Side-chain choices for a minibinder against galactose-1-phosphate uridylyltransferase

The target was galactose-1-phosphate uridylyltransferase, an enzyme of galactose metabolism, from Actinomycetota. Its site combined a helix and adjoining loop with strands near the N-terminus. All structures and binding changes here were computed, and none was measured.

Target: MTRPNPSTPTAADEFGGGDTRVDPYLGTVVHVVGTRQARPNLPSSGCPFCPGGLEAPDPYDVRWFTNRWPAMHPDRCEVVLYTSEHDATFASLGVAGARKVIDLWTERFAALGARDDVDHVLVFENRGPEVGATIAHPHGQIYAYDHVPERPARLLAAGWRPEVDPGERCVVQHGGWRAWVPMASTFPVALTLAPLERVPDLTALDEQGRTDLANLLVDVLARLDRLYDTELPYMMWLNQRPTDGGDWPDAWLHVEIVSPWRSAGTSRFIAAAEVACDEFFNPVIPEVVAERLRELG

Starting binder, the first parent: DGLEIIEKLVKYAKDKDYKKFLEYLHENARVQWRPIEKGVYLGIVQKYYEKDGRDRLARLYFTWDEEEKEVLNYVASYIRLSRRR

Folding the sequences together gives this model.
């Protein structure tokens, strides 16, 4: 046992952050993050993301910074502020504002992915307390993994590509990008967004491709907020090429968006049978959701 | 040892030596199989190993085409674990 250096321990080191375990039977990877239990609550009147706030001391249009209470070390968890406007939504940014967010996502993907110790960069958002958002101000997060996690790895190994013809599950198309409801959705509301021609990640999109994605995101997220005439809680993430230095000729950039609401204000909760058996009961027919979302354009 | 097994499987898949891939797989690994479509299976293999005083997990995800006897795609993932196990 080496003697610790008593003059330099960080709070994360002292409280044991970064503990990764695997269930020896199921293979489930669990990141145990004890320091997040000690994370202080923020005052309701002091938004840290508003201009002048703790995390945003100066005015900004879009901003990124390293999370103070990261789930993974070192420097693997970033926060992305979409706008200085506390009460905005992603959709209310408009295409120009969404472009600024996409451009920042692309910059951070490239910077994090260039690290020798990063094999996967997850760009994501949780909107709403029902899906774990602790701060209401519009924002997303970026996690930089030192390996390719199971779900991305399985999609890549399976050769994921957009459905050739989603038929009645198609919602909308903007230029070279399409949105549709996946056939085997595990959530009552689900969308997949993908370019019609393969690109591996955000850095491979040209200017028009980024603008098409911006148009599609603004459009579909606005439709989600019309579904029950209120801000819909959602989880959204991007599936991108691994950053391990490999070629990945079949990696296909796509966005997934899901919501637990099966009706206005009523969440579908994961029940014992689904946890026990790893099979899902979706109470909503994908084709019906797609038809409804088409009507909300 | 565990790492060497995963790395050899990766090498056989990369070199498209699918006969050696399958033979080596059957001899050295327990595979979790899941069907994707008719005649195509996702295989998952993992091995624990130790490096630099830390427990690690090497995991290989691959798709196997039973009709063509080929690995269609593969992903290797190397996970650093806590010293709890």
């Amino acid at each position: 046992m080496t003697r610790p250096n008593p003059s330099t321990p960080t709070a994360a080191d002292e409280f044991g952050g970064g503990d990764t375990r695997v269930d020896p039977y199921l293979g489930t990877v669990v990141h145990v993050v004890g320091t997040r239990q000690a994370r202080p609550n923020l005052p309701s009147s002091g938004c840290p993301f508003c201009p002048g706030g703790l995390e945003a001391p100066d005015p900004y249009d879009v901003r990124w910074f390293t999370n103070r209470w990261p789930a993974m070390h070192p420097d693997r968890c970033e926060v992305v502020l979409y706008t200085s406007e506390h009460d905005a939504t992603f959709a209310s940014l408009g295409v120009a504002g969404a472009r600024k967010v996409i451009d920042l996502w692309t910059e951070r993907f490239a910077a994090l992915g260039a690290r020798d110790d990063v094999d996967h960069v997850l760009v994501f958002e949780n909107r709403g307390p029902e899906v774990g958002a602790t701060i209401a101000h519009p924002h997303g997060q970026i996690y930089a993994y030192d390996h390719v996690p199971e779900r991305p790895a399985r999609l890549l190994a399976a050769g994921w590509r957009p459905e050739v013809d989603p038929g009645e599950r198609c919602v909308v198309q903007h230029g070279g990008w399409r949105a549709w409801v996946p056939m085997a959705s595990t959530f009552p509301v689900a969308l997949t967004l993908a370019p019609l021609e393969r690109v591996p990640d955000l850095t491979a999109l040209d200017e028009q491709g980024r603008t098409d994605l911006a148009n599609l995101l603004v459009d579909v997220l606005a439709r989600l907020d019309r579904l029950y005439d209120t801000e819909l809680p959602y989880m959204m993430w991007l599936n991108q090429r691994p950053t391990d230095g490999g070629d990945w000729p079949d990696a296909w950039l796509h966005v997934e968006i899901v919501s637990p609401w099966r009706s206005a204000g009523t969440s579908r909760f994961i029940a014992a049978a689904e946890v026990a058996c790893d099979e899902f009961f979706n109470p909503v027919i994908p084709e019906v959701v797609a038809e409804r979302l088409r009507e909300l354009g | 040892d565990g790492l060497e097994i995963i790395e050899k499987l990766v090498k056989y898949a990369k070199d498209k030596d699918y006969k050696k891939f399958l033979e080596y797989l059957h001899e050295n690994a327990r595979v979790q199989w899941r069907p994707i479509e008719k005649g195509v299976y996702l295989g998952i293999v993992q091995k624990y190993y130790e490096k630099d005083g830390r427990d690690r997990l090497a995991r290989l995800y691959f798709t196997w085409d039973e009709e063509e006897k080929e690995v269609l795609n593969y992903v290797a993932s190397y996970i650093r674990l806590s010293r709890r196990r």

Each mutant was compared with the parent, meaning the best design so far. Replacements were always in the binder.

E70K reversed the charge of Glu70, a fourth-strand residue with no lasting target contact. Predicted binding was about as strong as in the parent, which stayed. Lysine found no partner either, probably explaining the indifference.

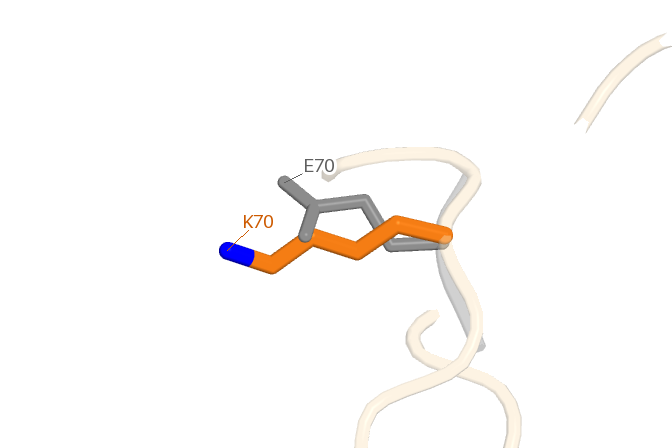
E70K, with no target residue near enough to draw; close-ups show old side chains gray, new ones orange and target residues blue. Throughout, dashed lines are the polar contacts of just the one model drawn; the text follows the consensus of the predictions, so the two can differ.

L42F enlarged Leu42, which rested against the target's Arg154 from the second strand. Against the parent, the prediction was a tie, and leucine stayed. The ring also reached target Ala157, apparently fitting without adding much.

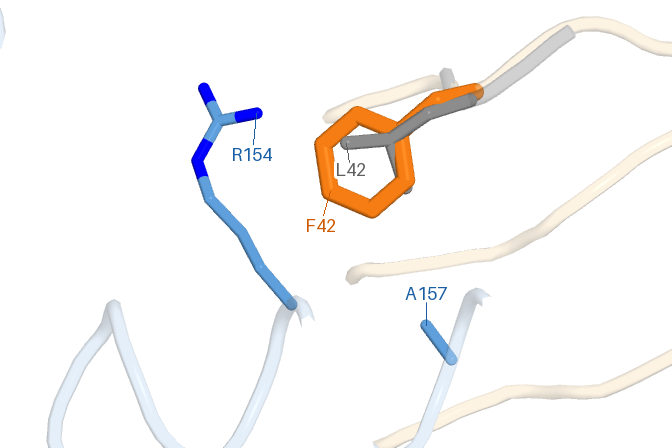
L42F with target Arg154 and Ala157.

Y78R replaced Tyr78 in the fourth strand, which only grazed the target's Asp146 and His147. Predicted binding declined, and no reliable complex emerged. Such faint contacts did not explain the loss.

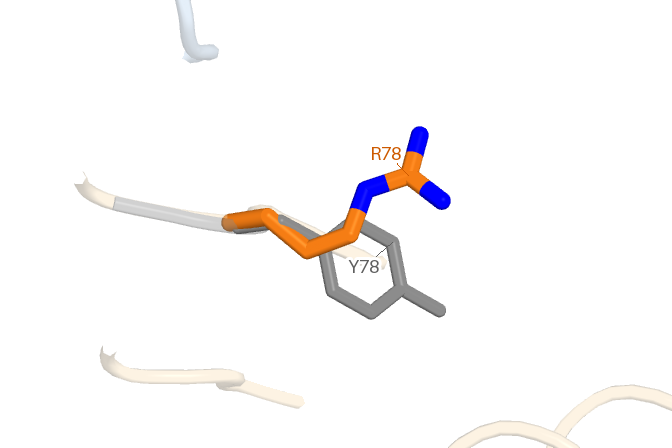
Y78R, with no target residue near enough to draw.

I79A shortened neighboring Ile79, which lay against the target's His147. The modelled association was far weaker than the parent's, and its geometry was uncertain. A methyl group probably could not supply the packing of isoleucine.

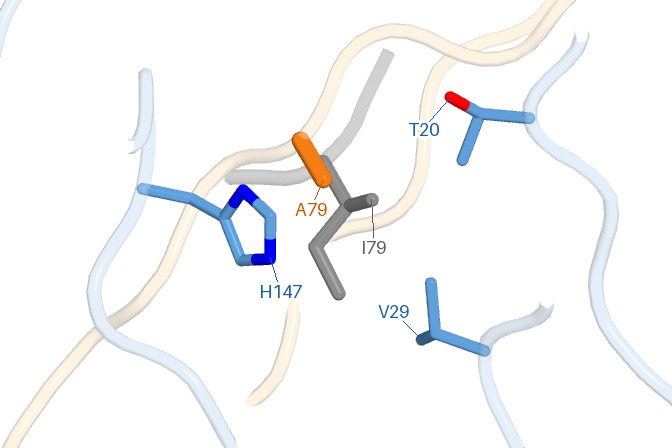
I79A with target Thr20, Val29 and His147.

R34K, V75A and L81A came together. First-strand Arg34 had leaned on the target's like-charged Arg154, and loop residue Leu81 on its Thr20. Val75, in the fourth strand, had nestled among target Val148, Ala153, Leu156, Ala157 and Trp248. The prediction strongly favored the parent, and the mutant had no trustworthy placement. Lost hydrophobic bulk was a plausible cause, though no replacement was isolated.

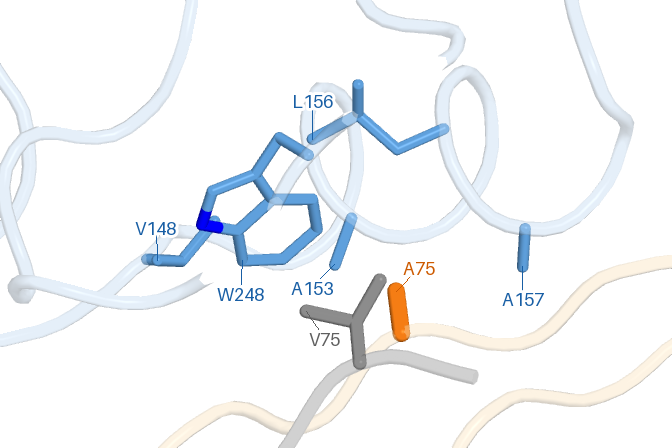
V75A with target Val148, Ala153, Leu156, Ala157 and Trp248.

R59G, S77D and R80D changed polar strand residues. Arg59 had salt-bridged target Glu150 and hydrogen-bonded to the target's Gly27 backbone. Ser77 had bonded to the target's Val148 backbone, and Arg80 had paired with its Asp146. Predicted binding fell sharply, leaving no dependable model. Removing positive charges and adding negative ones probably suited this acidic patch poorly.

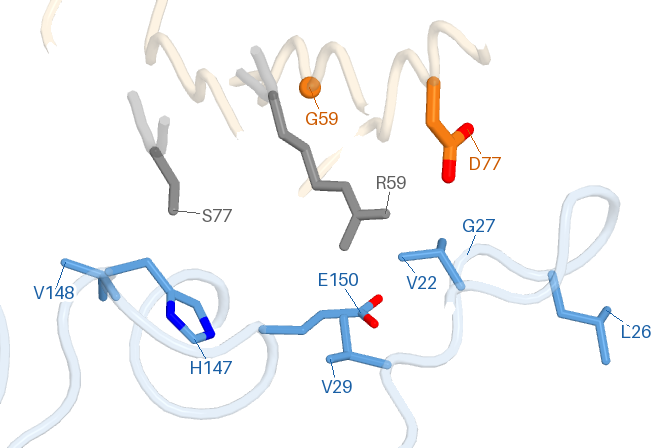
R59G and S77D with target residues including Gly27, Val148 and Glu150.

S82F replaced loop residue Ser82, which hydrogen-bonded to the target's Asp19 and Thr20 backbone. Binding was predicted to be weaker than in the parent, with the docking unresolved. Losing the hydroxyl or crowding this polar spot could have been responsible.

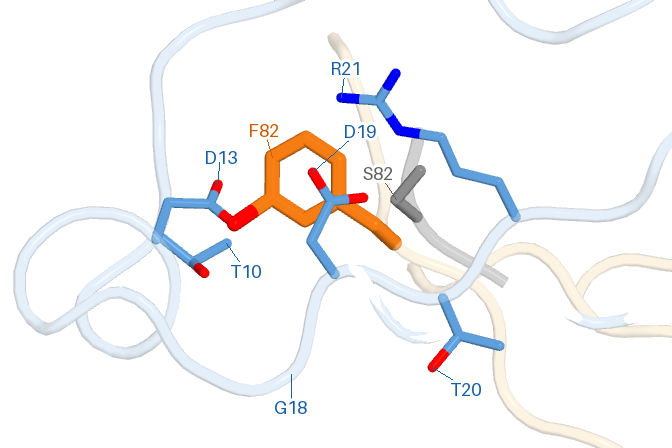
S82F with target residues including Asp19, Thr20 and Arg21.

The next mutant combined R34Q, I44K, D55N and Y61F. Arg34 had sat against target Arg154, second-strand Ile44 had skimmed target Glu150 and Arg154, and Asp55 had lacked a steady partner. Third-strand Tyr61 had covered the target's Glu150, Ala153 and Arg154. The predicted advantage went to the mutant, which became the parent.

Gln34 now hydrogen-bonded to target Arg154, and Lys44 salt-bridged target Glu150, despite also lying near Arg154. Phe61 kept the tyrosine's packing, while Asn55 stayed unengaged. Elsewhere, binder Arg83 paired with target Glu14, and Arg59 lost its backbone bond. Better charge matching probably helped, but the credit could not be divided.

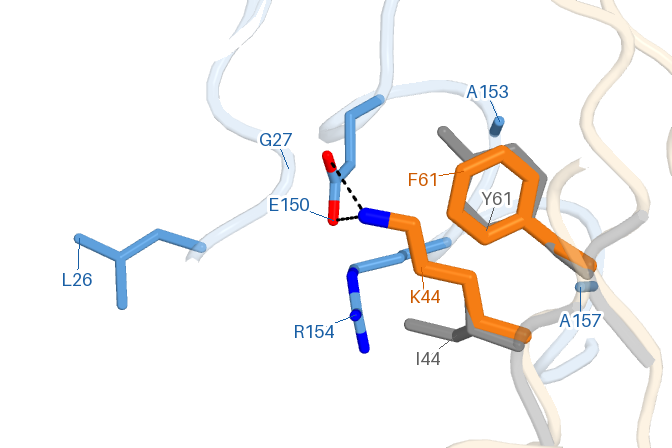
Y61F and I44K with target residues including Glu150, Ala153 and Arg154.

Y48G, V75I and R84Q followed. Second-strand Tyr48 had touched the target's Val22, Val75 had occupied its hydrophobic patch, and loop residue Arg84 had been near the like-charged target Arg21. Predicted binding declined, so the parent stayed. Gly48 and Gln84 made no lasting contact, and Ile75, although larger, lost target Leu156 and Ala157. Poorer packing may have outweighed any relief from repulsion.

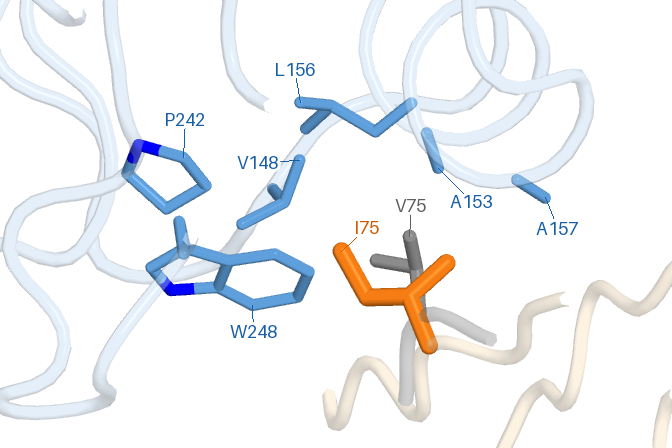
V75I with target residues including Val148, Ala153, Leu156, Ala157 and Trp248.

K44R, Y48F, S77N and I79R were tried together. Lys44 had paired with target Glu150, Tyr48 had met target Val22, Ser77 had bonded to the target's Val148 backbone, and Ile79 had packed against target Val29 and His147. Modelled binding was far weaker than the parent's, without a credible arrangement. Putting charge in place of Ile79 was one suspect, given the alanine result, but the other replacements could have contributed.

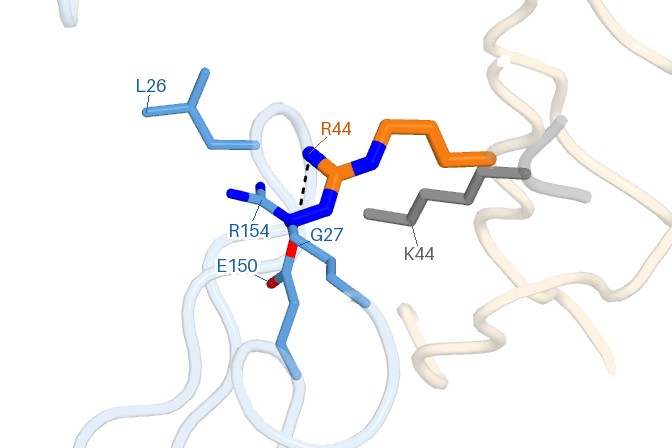
K44R with target Leu26, Gly27, Glu150 and Arg154.

T63S removed a methyl group from third-strand Thr63, which hydrogen-bonded to the target's Ala157 backbone and touched its Ala158. The prediction favored the mutant, making it the parent. Serine kept the bond but shed the packing, and binder Arg59 gained a bond to the target's Val148 backbone. The smaller side chain may have sat more comfortably against the helix.

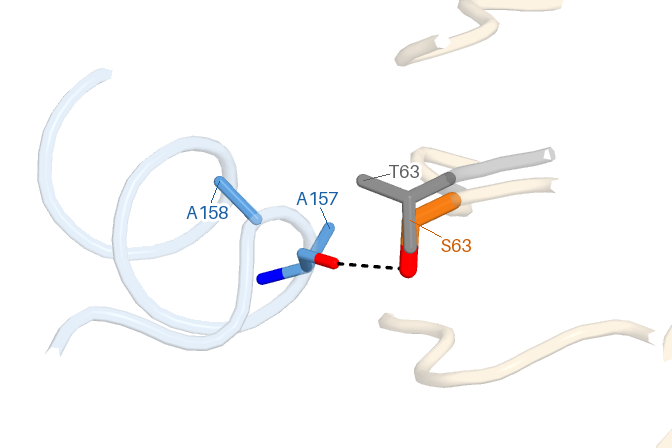
T63S with target Ala157 and Ala158.

Q32E, Q34R, S63T and A76P came next. First-strand Gln32 had brushed target Arg154, Gln34 had hydrogen-bonded to it, Ser63 had bonded to the target's Ala157 backbone, and Ala76 had had no steady contact. Predicted binding declined, and the parent was retained. Glu32 still only brushed Arg154, while Arg34 restored the like-charge pairing. Thr63 kept the backbone bond, and Pro76 grazed target Val148. The reversions could have contributed, as could proline, which lacks the backbone NH used in strand pairing.

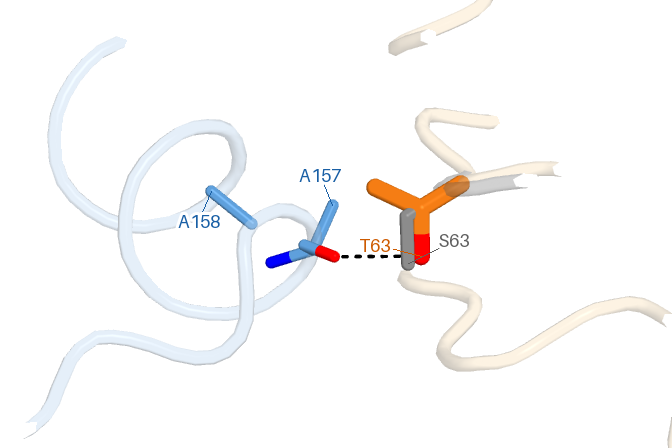
S63T with target Ala157 and Ala158.

K44L, R59Y and V75A changed both binder residues salt-bridging target Glu150, along with the valine in the hydrophobic patch. Binding was predicted to be far weaker than in the parent. Leu44 lost contact, and Tyr59 kept the bond to the target's Val148 backbone but merely packed on Glu150. Ala75 retained only target Ala153 and Trp248. Lost charge pairing and thinner packing probably both mattered.

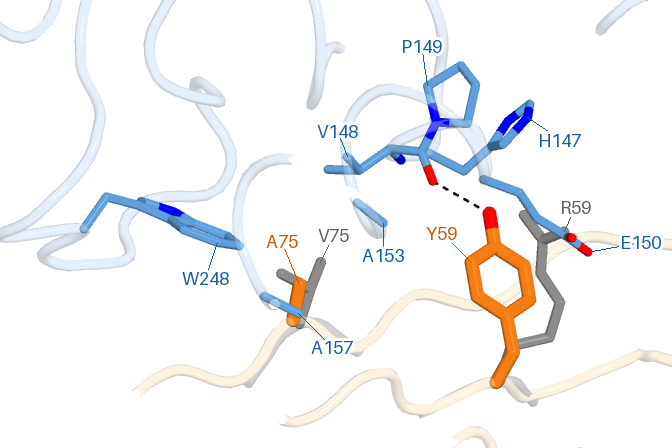
V75A and R59Y with target residues including Val148, Glu150, Ala153 and Trp248.

Q32E, R54Q and R85Q were combined. Gln32 had skimmed target Arg154, third-strand Arg54 had salt-bridged target Glu14, and terminal Arg85 had lacked a stable partner. The predicted advantage lay with the mutant, which became the parent. Glu32 remained marginal, and Gln54 gave up the bridge, only brushing target Asp13 and Gly17. Gln85 packed against the target's Arg21 and Val22 and bonded to the latter's backbone, while binder Arg59 switched back to target Gly27. A neutral tail may have settled more easily beside Arg21, though this was not tested alone.

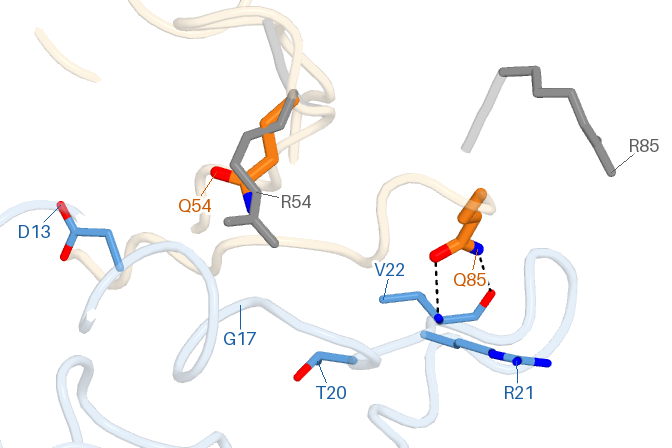
R85Q and R54Q, with the old binder laid onto the new pose, beside target Asp13, Gly17, Thr20, Arg21 and Val22.

S63I, R80H and L81K were made together. Ser63 had bonded to the target's Ala157 backbone, Arg80 had lightly touched target Gly17, Thr20 and Asp146, and Leu81 had packed on target Thr20 and Val22. Predicted binding dropped steeply, and no convincing complex resulted. Losing the hydroxyl and charging a packing position were both plausible causes.

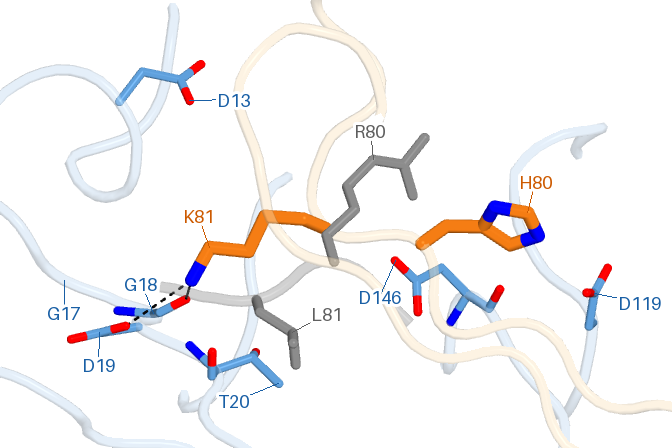
R80H and L81K with target residues including Gly17, Thr20 and Asp146.

The best design carried Q32E, R34Q, I44K, R54Q, D55N, Y61F, T63S and R85Q. It had a confidently modelled interface and far better predicted binding than the start.

Final binder: DGLEIIEKLVKYAKDKDYKKFLEYLHENARVEWQPIEKGVYLGKVQKYYEKDGQNRLARLFFSWDEEEKEVLNYVASYIRLSRRQ

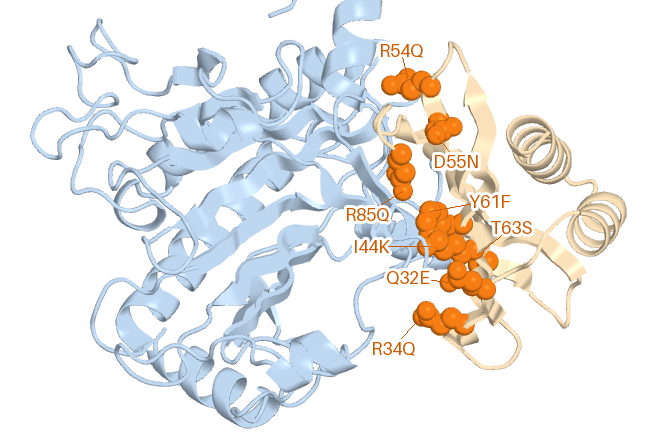
The final complex, with the target pale blue, the binder pale orange and side chains differing from the start as orange spheres.

Overall, the predictions favored a binder with hydrophobic strand residues and well-placed polar partners. Val75 fitted the patch around target Ala153 and Trp248, Phe61 covered the helix, Ile79 met target His147, and Leu81 met target Thr20 and Val22. Target Glu150 appeared to want positive partners at binder positions 44 and 59, whereas target Arg154 and Arg21 suited neutral glutamines at 34 and 85. Small hydroxyl side chains suited binder positions 63, 77 and 82, near the target's backbone. The predictions argued against shrinking Ile79 or putting bulk at 82. More tentatively, since those replacements came in groups, they argued against resizing Val75, charging the packing positions, or removing positive charge beside target Glu150.